# Substitutions in a minibinder against a DUF4440 domain-containing protein

The target was a DUF4440 domain-containing protein from Bacillota.

Target sequence: MNNVMEISEKIWKSLKEIDSDTLMDLVHSNAVFVHMGVTLSRDEEINIIKSREIIYKHVAFEEKTIHEFDTTVILLNKVKLTAIVSGNEVINPFVVTEIYTKINEELKLASFSYTRINY

Starting binder sequence: MTVQEKMEAVYRKFLRELAKARSADEVKRVYLDGFQELAATVIKHLYMDYNDEEIARGVRTFHDIRRAMVRLRNAALRYFGANPKDAGDGFYV

All structures and outcomes described here were computed, and none rests on a binding measurement.

## 1. L32N and I43Q

The first variant made two positions on binder helix 2 polar. Leu32 had only grazed target Glu44, whereas Ile43 had packed against target His35, Val38, Leu40 and Ile54. The variant ranked far lower than the starting design, which remained the baseline. No reliable binding pose was predicted. Placing an amide in the largely nonpolar patch around position 43 was a plausible cause, although the two substitutions were not separated.

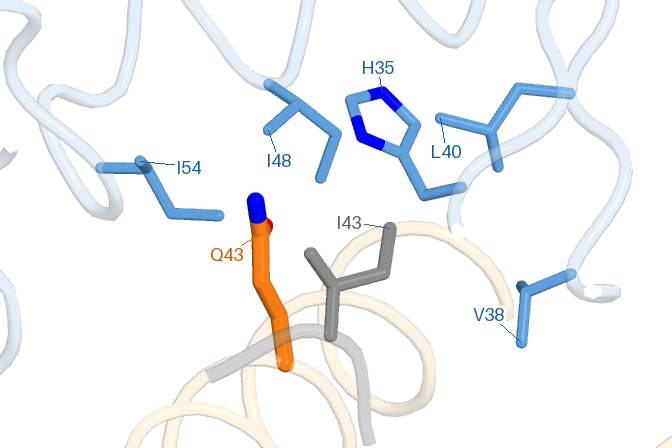
I43Q laid onto the baseline pose, with the old side chain in gray, the new one in orange and target His35, Val38, Leu40, Ile48 and Ile54 in blue. Only one of the repeated predictions is pictured each time, with dashes for its possible hydrogen bonds; only those that persist from model to model count as bonds in the text.

## 2. K44L

Binder Lys44, on helix 2, lay against target Glu53 and Val85 and formed a salt bridge with the glutamate. With leucine in its place, the design ranked about the same, and lysine was kept. Leu44 touched target Val85 and Asn88, while binder Arg29 and Leu32 gained hydrogen bonds to target Asn47. Either the salt bridge contributed little or the new contacts made up for it.

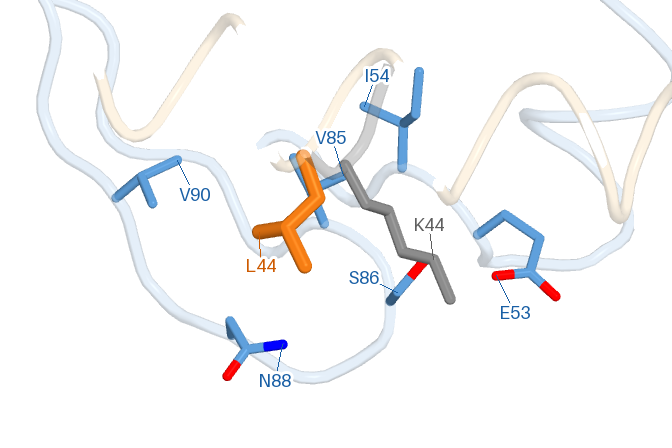
K44L with target Glu53, Val85 and Asn88.

## 3. Y47I

Tyr47 on binder helix 2 hydrogen-bonded to target His35, rested on Met36, Ile54, Val85 and Phe94, and made a backbone hydrogen bond to Asn92. Substituting isoleucine left the ranking essentially unchanged, and the baseline stood. Ile47 kept the backbone bond and contacted target Met36, Val85 and Val90. A branched hydrophobic side chain apparently served this surface without the ring or its hydroxyl.

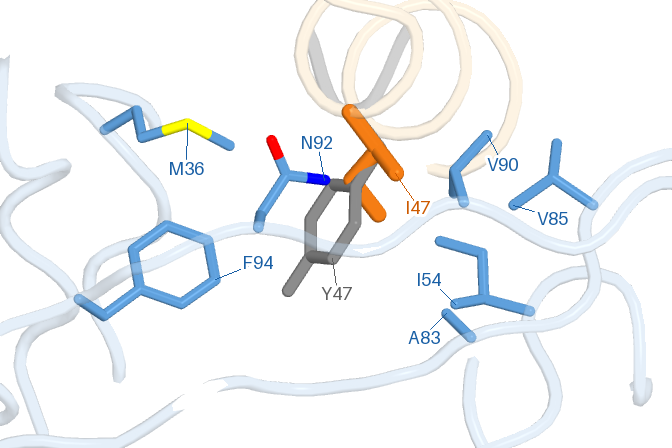
Y47I among target Met36, Ile54, Val85, Val90, Asn92 and Phe94.

## 4. Y47Q

The same binder tyrosine, seated among target Met36, Ile54, Val85 and Phe94, was next replaced by glutamine. This variant ranked far lower and was dropped. It could not be placed on the target with confidence. Since isoleucine had been tolerated, the likely problem was the cost of stripping water from a polar amide among nonpolar side chains.

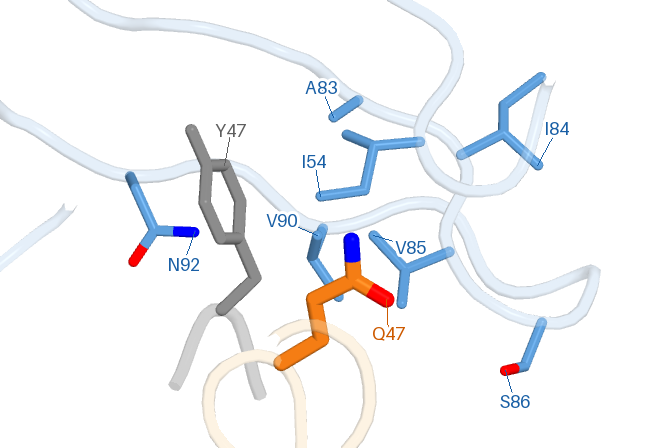
Y47Q laid onto the baseline pose, near target Ile54, Ala83, Val85, Val90 and Asn92.

## 5. I43N

Asparagine replaced binder Ile43, which had contacted target His35, Val38, Leu40 and Ile54. The design ranked far lower, leaving the baseline in place, and no dependable complex was modelled. A polar substitution here was thus damaging on its own, which suggested that this patch needed hydrophobic cover and that I43Q could have sufficed for the drop in variant 1.

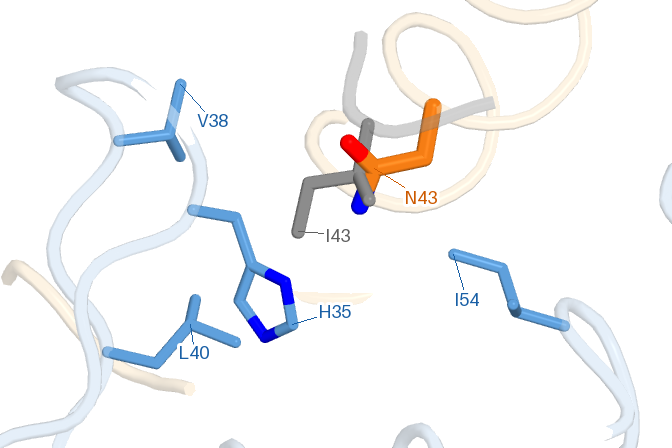
I43N laid onto the baseline pose, with target His35, Val38, Leu40 and Ile54.

## 6. Q36W and L46W

Two residues on binder helix 2 became tryptophan. Gln36 had touched target Asn47, and Leu46 had leaned on target Met36 while making a backbone hydrogen bond to Arg116. Together the substitutions ranked far lower, and neither was retained. The prediction gave no trustworthy pose. An indole ring may have been too bulky at either site or at both.

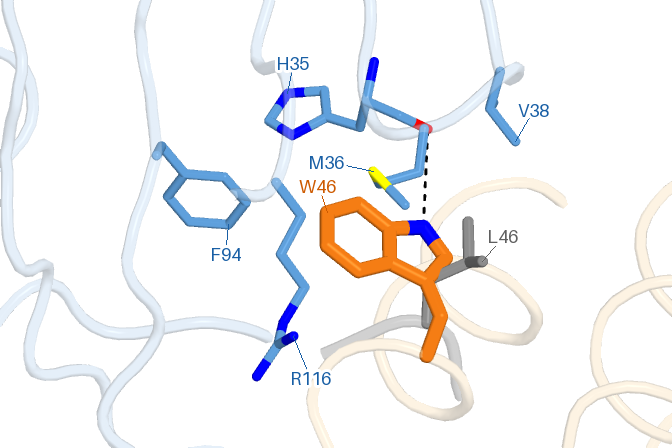
L46W with target His35, Met36, Val38, Phe94 and Arg116.

## 7. I43L

Binder Ile43, facing target His35, Val38, Leu40 and Ile54, was exchanged for its isomer leucine. The variant ranked higher and became the baseline. Leu43 held steady contact with only His35 and Val38, but binder Tyr47 now also packed against target His35, and binder Met48 reached target Asn88. Leucine preserved the hydrophobic character and generally suits a helix better, which may have helped its neighbors settle in this background.

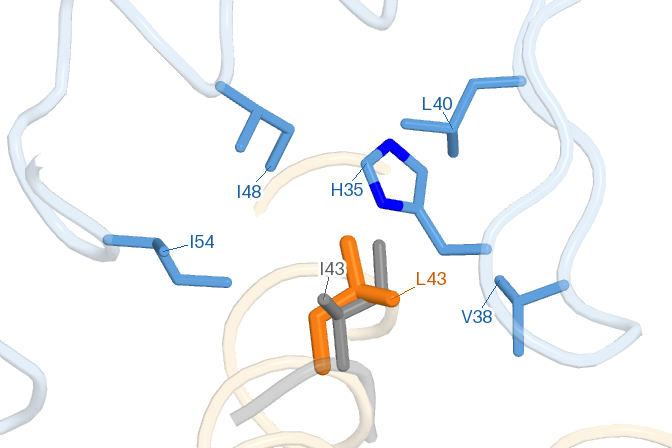
I43L with target His35, Val38, Leu40, Ile48 and Ile54.

## 8. A39T

Ala39 on binder helix 2, in marginal contact with target Leu40 and Ile48, was changed to threonine. The result ranked far lower, so alanine stayed. Thr39 pressed against target Leu40, while binder Phe35 lost its contact with that residue and binder Tyr50 parted from target Arg116. The site probably had little room for a larger, branched and partly polar side chain.

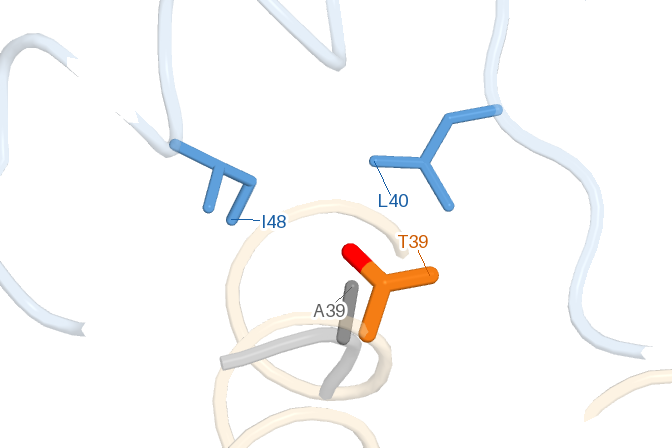
A39T beside target Leu40 and Ile48.

## 9. M48F and D89H

This variant altered binder Met48, on helix 2, which lay across target Val85, Asn88 and Val90, and binder Asp89, a loop residue near the like-charged target Glu44. It ranked far lower and was set aside. Phe48 kept the methionine's partners and added target Glu89, His89 brushed target Asn30, Ser41 and Glu44, and binder Tyr47 no longer packed against target His35. A rigid ring may have fitted less well than flexible methionine, but neither substitution was tested alone.

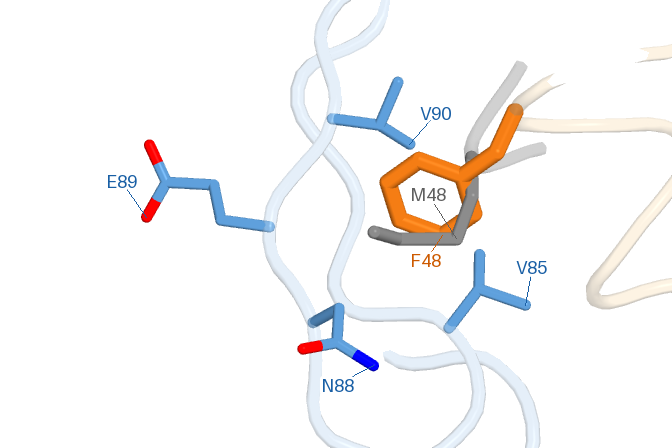
M48F with target Val85, Asn88, Glu89 and Val90.

## 10. F35S and H63Y

Serine replaced Phe35 on binder helix 2, which had covered target Leu40 and Glu44, and tyrosine replaced His63 on helix 3, which had scarcely reached target Gly37. The pair ranked higher, and both were carried forward. Ser35 hydrogen-bonded to Glu44, and Tyr63 to the backbone of Gly37. Binder Leu32 also settled against target Asp43 and Glu44, and binder Gln36 against Glu44. A small hydroxyl group plausibly suited the acidic surface, and the longer tyrosine could span the gap to the backbone, but the gain could not be assigned to either.

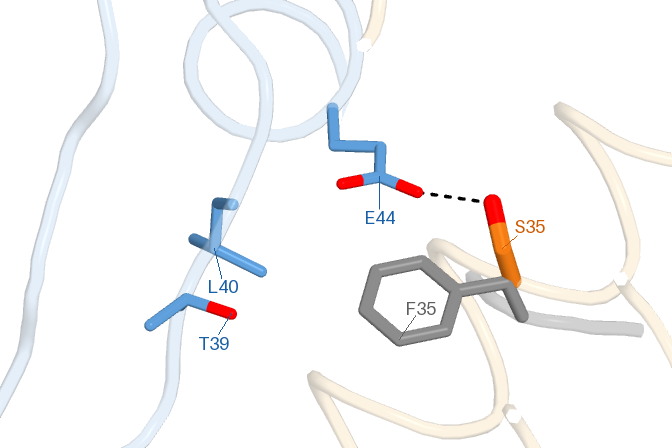
F35S with target Thr39, Leu40 and Glu44.

## 11. V42I

Val42 on binder helix 2, which rested on target Val38, was lengthened to isoleucine. The variant ranked about level with the baseline and was not adopted. Ile42 still touched only Val38, so the extra carbon seemed to find no further surface to cover. Small contact shifts elsewhere brought no net advantage.

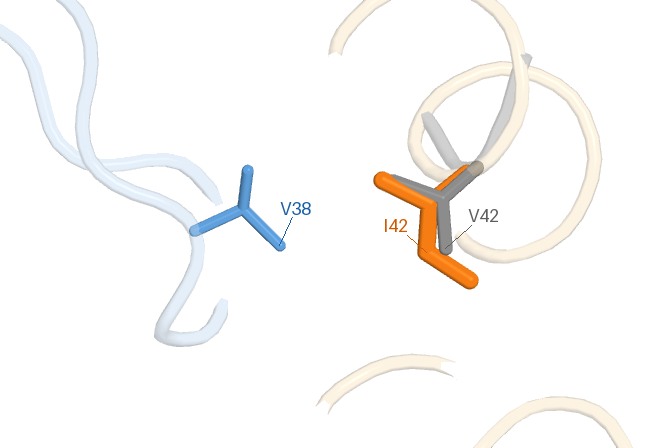
V42I beside target Val38.

## 12. K44E and Y63F

One substitution reversed the charge of binder Lys44, the salt-bridge partner of target Glu53. The other removed the hydroxyl of binder Tyr63, which had bonded to the backbone of target Gly37. This combination ranked far lower and was discarded. Glu44 left Glu53, touching target Val85 and hydrogen-bonding to Ser86, while Phe63 only skimmed Gly37. Because K44L had given up the salt bridge at no cost, charge repulsion, the missing tyrosine bond or both were likelier causes.

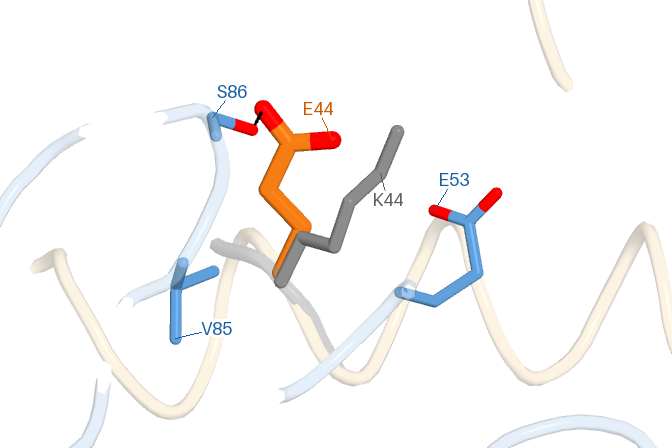
K44E with target Glu53, Val85 and Ser86.

## 13. Y50H and A82R

Two binder loop residues were changed: Tyr50, which lay against target Met36 and Arg116, and Ala82, which had no persistent target contact. The ranking hardly moved, and the baseline was kept. His50 stayed against Arg116 and hydrogen-bonded to it and to target Asn92, while Arg82 found no steady partner. The polar bonds may have offset the lost packing against Met36.

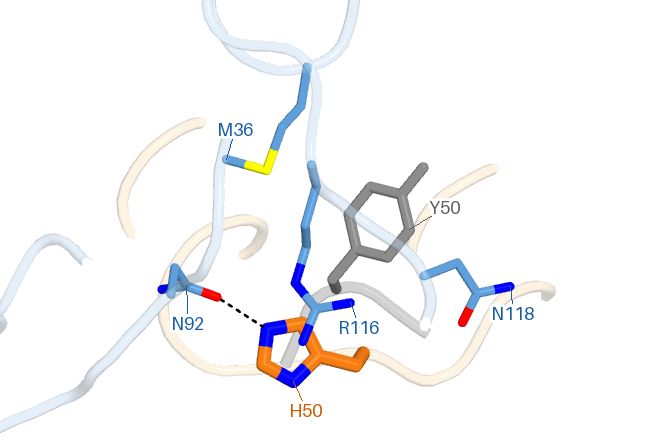
Y50H with target Met36, Asn92, Arg116 and Asn118.

## 14. F62H

Phe62 on binder helix 3 sat against target Val38. Its replacement by histidine ranked lower and was not kept. His62 still contacted Val38, but binder Arg66 lost a hydrogen bond to target Thr39. The smaller, more polar ring was probably a poorer partner for the valine's methyl groups.

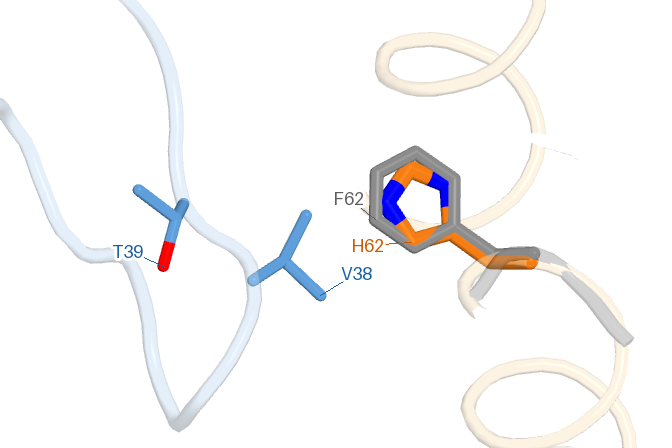
F62H with target Val38 and Thr39.

## 15. I55N

Ile55 on binder helix 3, which made no lasting contact with the target, became asparagine. The design ranked higher and was taken as the new baseline. Asn55 did not engage the target either. Binder Leu43 gained contact with target Ile54, but it had also done so in variants that ranked level or lower, so the contacts did not explain the improvement.

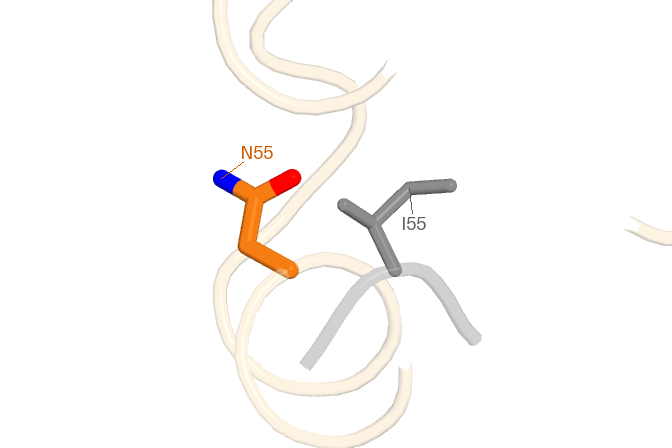
I55N, with no target residue near enough to be drawn.

## 16. K44N and M48W

Asparagine replaced binder Lys44, which had paired with target Glu53 and touched Val85, and tryptophan replaced binder Met48, which had spanned target Val85, Asn88 and Val90. The variant ranked far lower, and both original residues stayed. Asn44 hydrogen-bonded to target Glu53 and Ser86, while Trp48 kept Asn88 and Val90 but lost Val85. As in variant 9, an aromatic ring at position 48 may have fitted poorly, though a second substitution again left the cause uncertain.

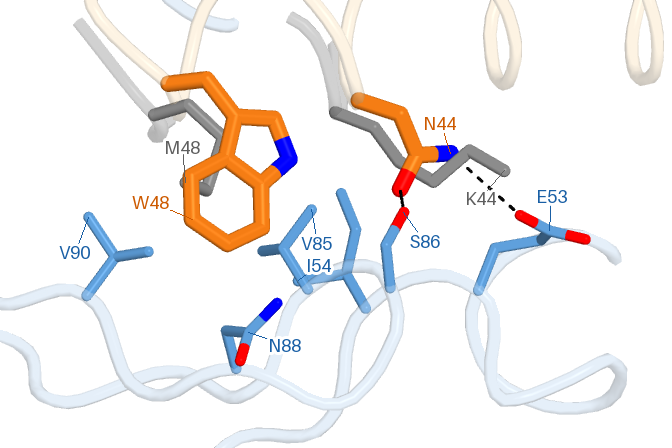
K44N and M48W with target Glu53, Val85, Ser86, Asn88 and Val90.

## 17. R60A

Arg60 on binder helix 3 had no stable partner on the target and was shortened to alanine. There was no appreciable change in rank, and arginine was retained. Ala60 likewise made no steady contact, consistent with a position that contributed little to the interface.

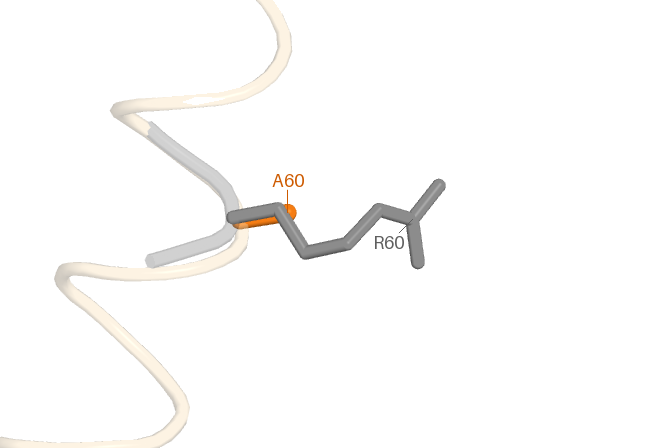
R60A, with no target residue close enough to appear.

## 18. L43I

Binder Leu43, by now touching target His35, Val38, Leu40 and Ile54, was returned to isoleucine. The reversion ranked about the same, so leucine remained. Ile43 had the same partners, and binder Tyr47 added contacts with target Leu81, Ala83 and Val85. The advantage of leucine in variant 7 therefore seemed to depend on the surrounding sequence, with hydrophobicity the more consistent requirement.

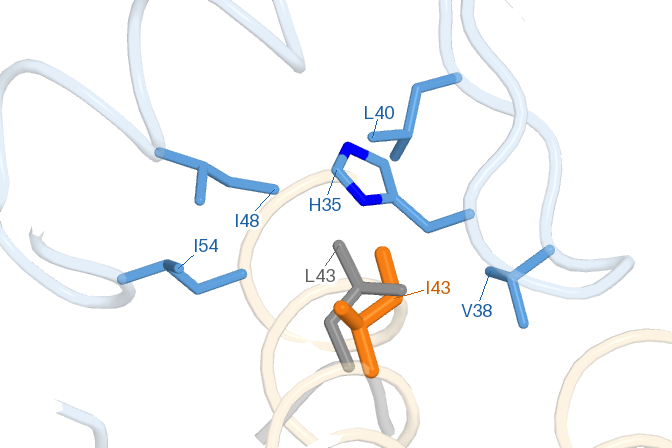
L43I with target His35, Val38, Leu40, Ile48 and Ile54.

## 19. Q36S

Binder Gln36, which lay against target Glu44 and Asn47 and hydrogen-bonded to the latter, was reduced to serine. This variant ranked higher and was adopted. Ser36 kept the hydrogen bond to Asn47 without the glutamine's packing contacts. A short side chain may have made that bond at a smaller cost in conformational freedom.

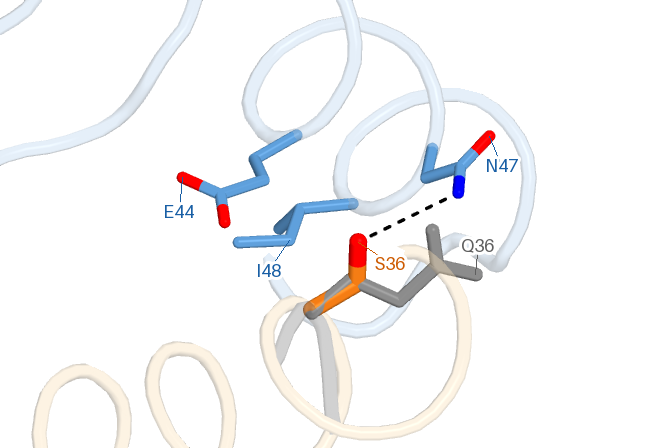
Q36S with target Glu44, Asn47 and Ile48.

## Final design and predicted preferences

Variant 19 was the best design overall. It carried F35S, Q36S, I43L, I55N and H63Y, ranked far higher than the start and had a confidently predicted interface.

Final binder sequence: MTVQEKMEAVYRKFLRELAKARSADEVKRVYLDGSSELAATVLKHLYMDYNDEENARGVRTFYDIRRAMVRLRNAALRYFGANPKDAGDGFYV

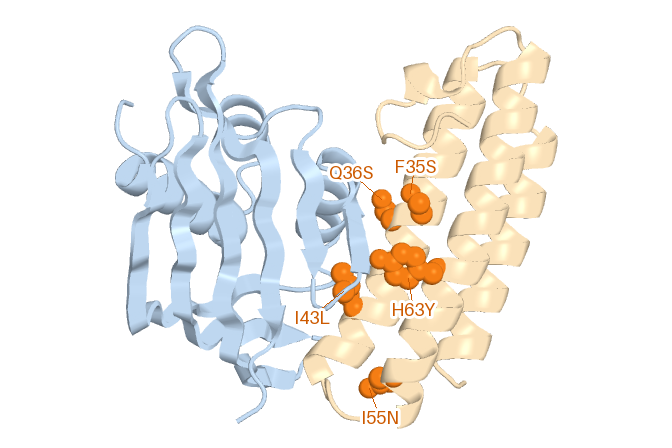
The final complex, with the target in pale blue, the binder in pale orange and side chains that differ from the start as orange spheres.

The predictions favored a hydrophobic center built on binder helix 2. Position 43 called for leucine or isoleucine against target His35 and Val38, and position 47 for tyrosine or isoleucine on the surface around target Met36. Target Val38 was further covered by valine or isoleucine at binder position 42 and by Val59 and Phe62 from helix 3. The best design also retained a small Ala39, Leu46 against target Met36, and a flexible Met48 across target Val85, Asn88 and Val90.

Around this center, the predictions favored hydrogen bonds: from serines at binder positions 35 and 36 to target Glu44 and Asn47, and from binder Tyr63 and Arg66 to target Gly37 and Thr39. Ser35 and Tyr63 were supported only as a pair. Binder position 44 accepted lysine or leucine, and asparagine was preferred at position 55 for reasons the interface did not reveal.

The clearest changes to avoid in the binder were amide side chains at positions 43 and 47, threonine at 39 and, less severely, histidine at 62. On the weaker evidence of paired substitutions, the predictions also disfavored aromatic rings at 48, tryptophans at 36 and 46 together, and glutamate at 44 combined with loss of the Tyr63 hydroxyl.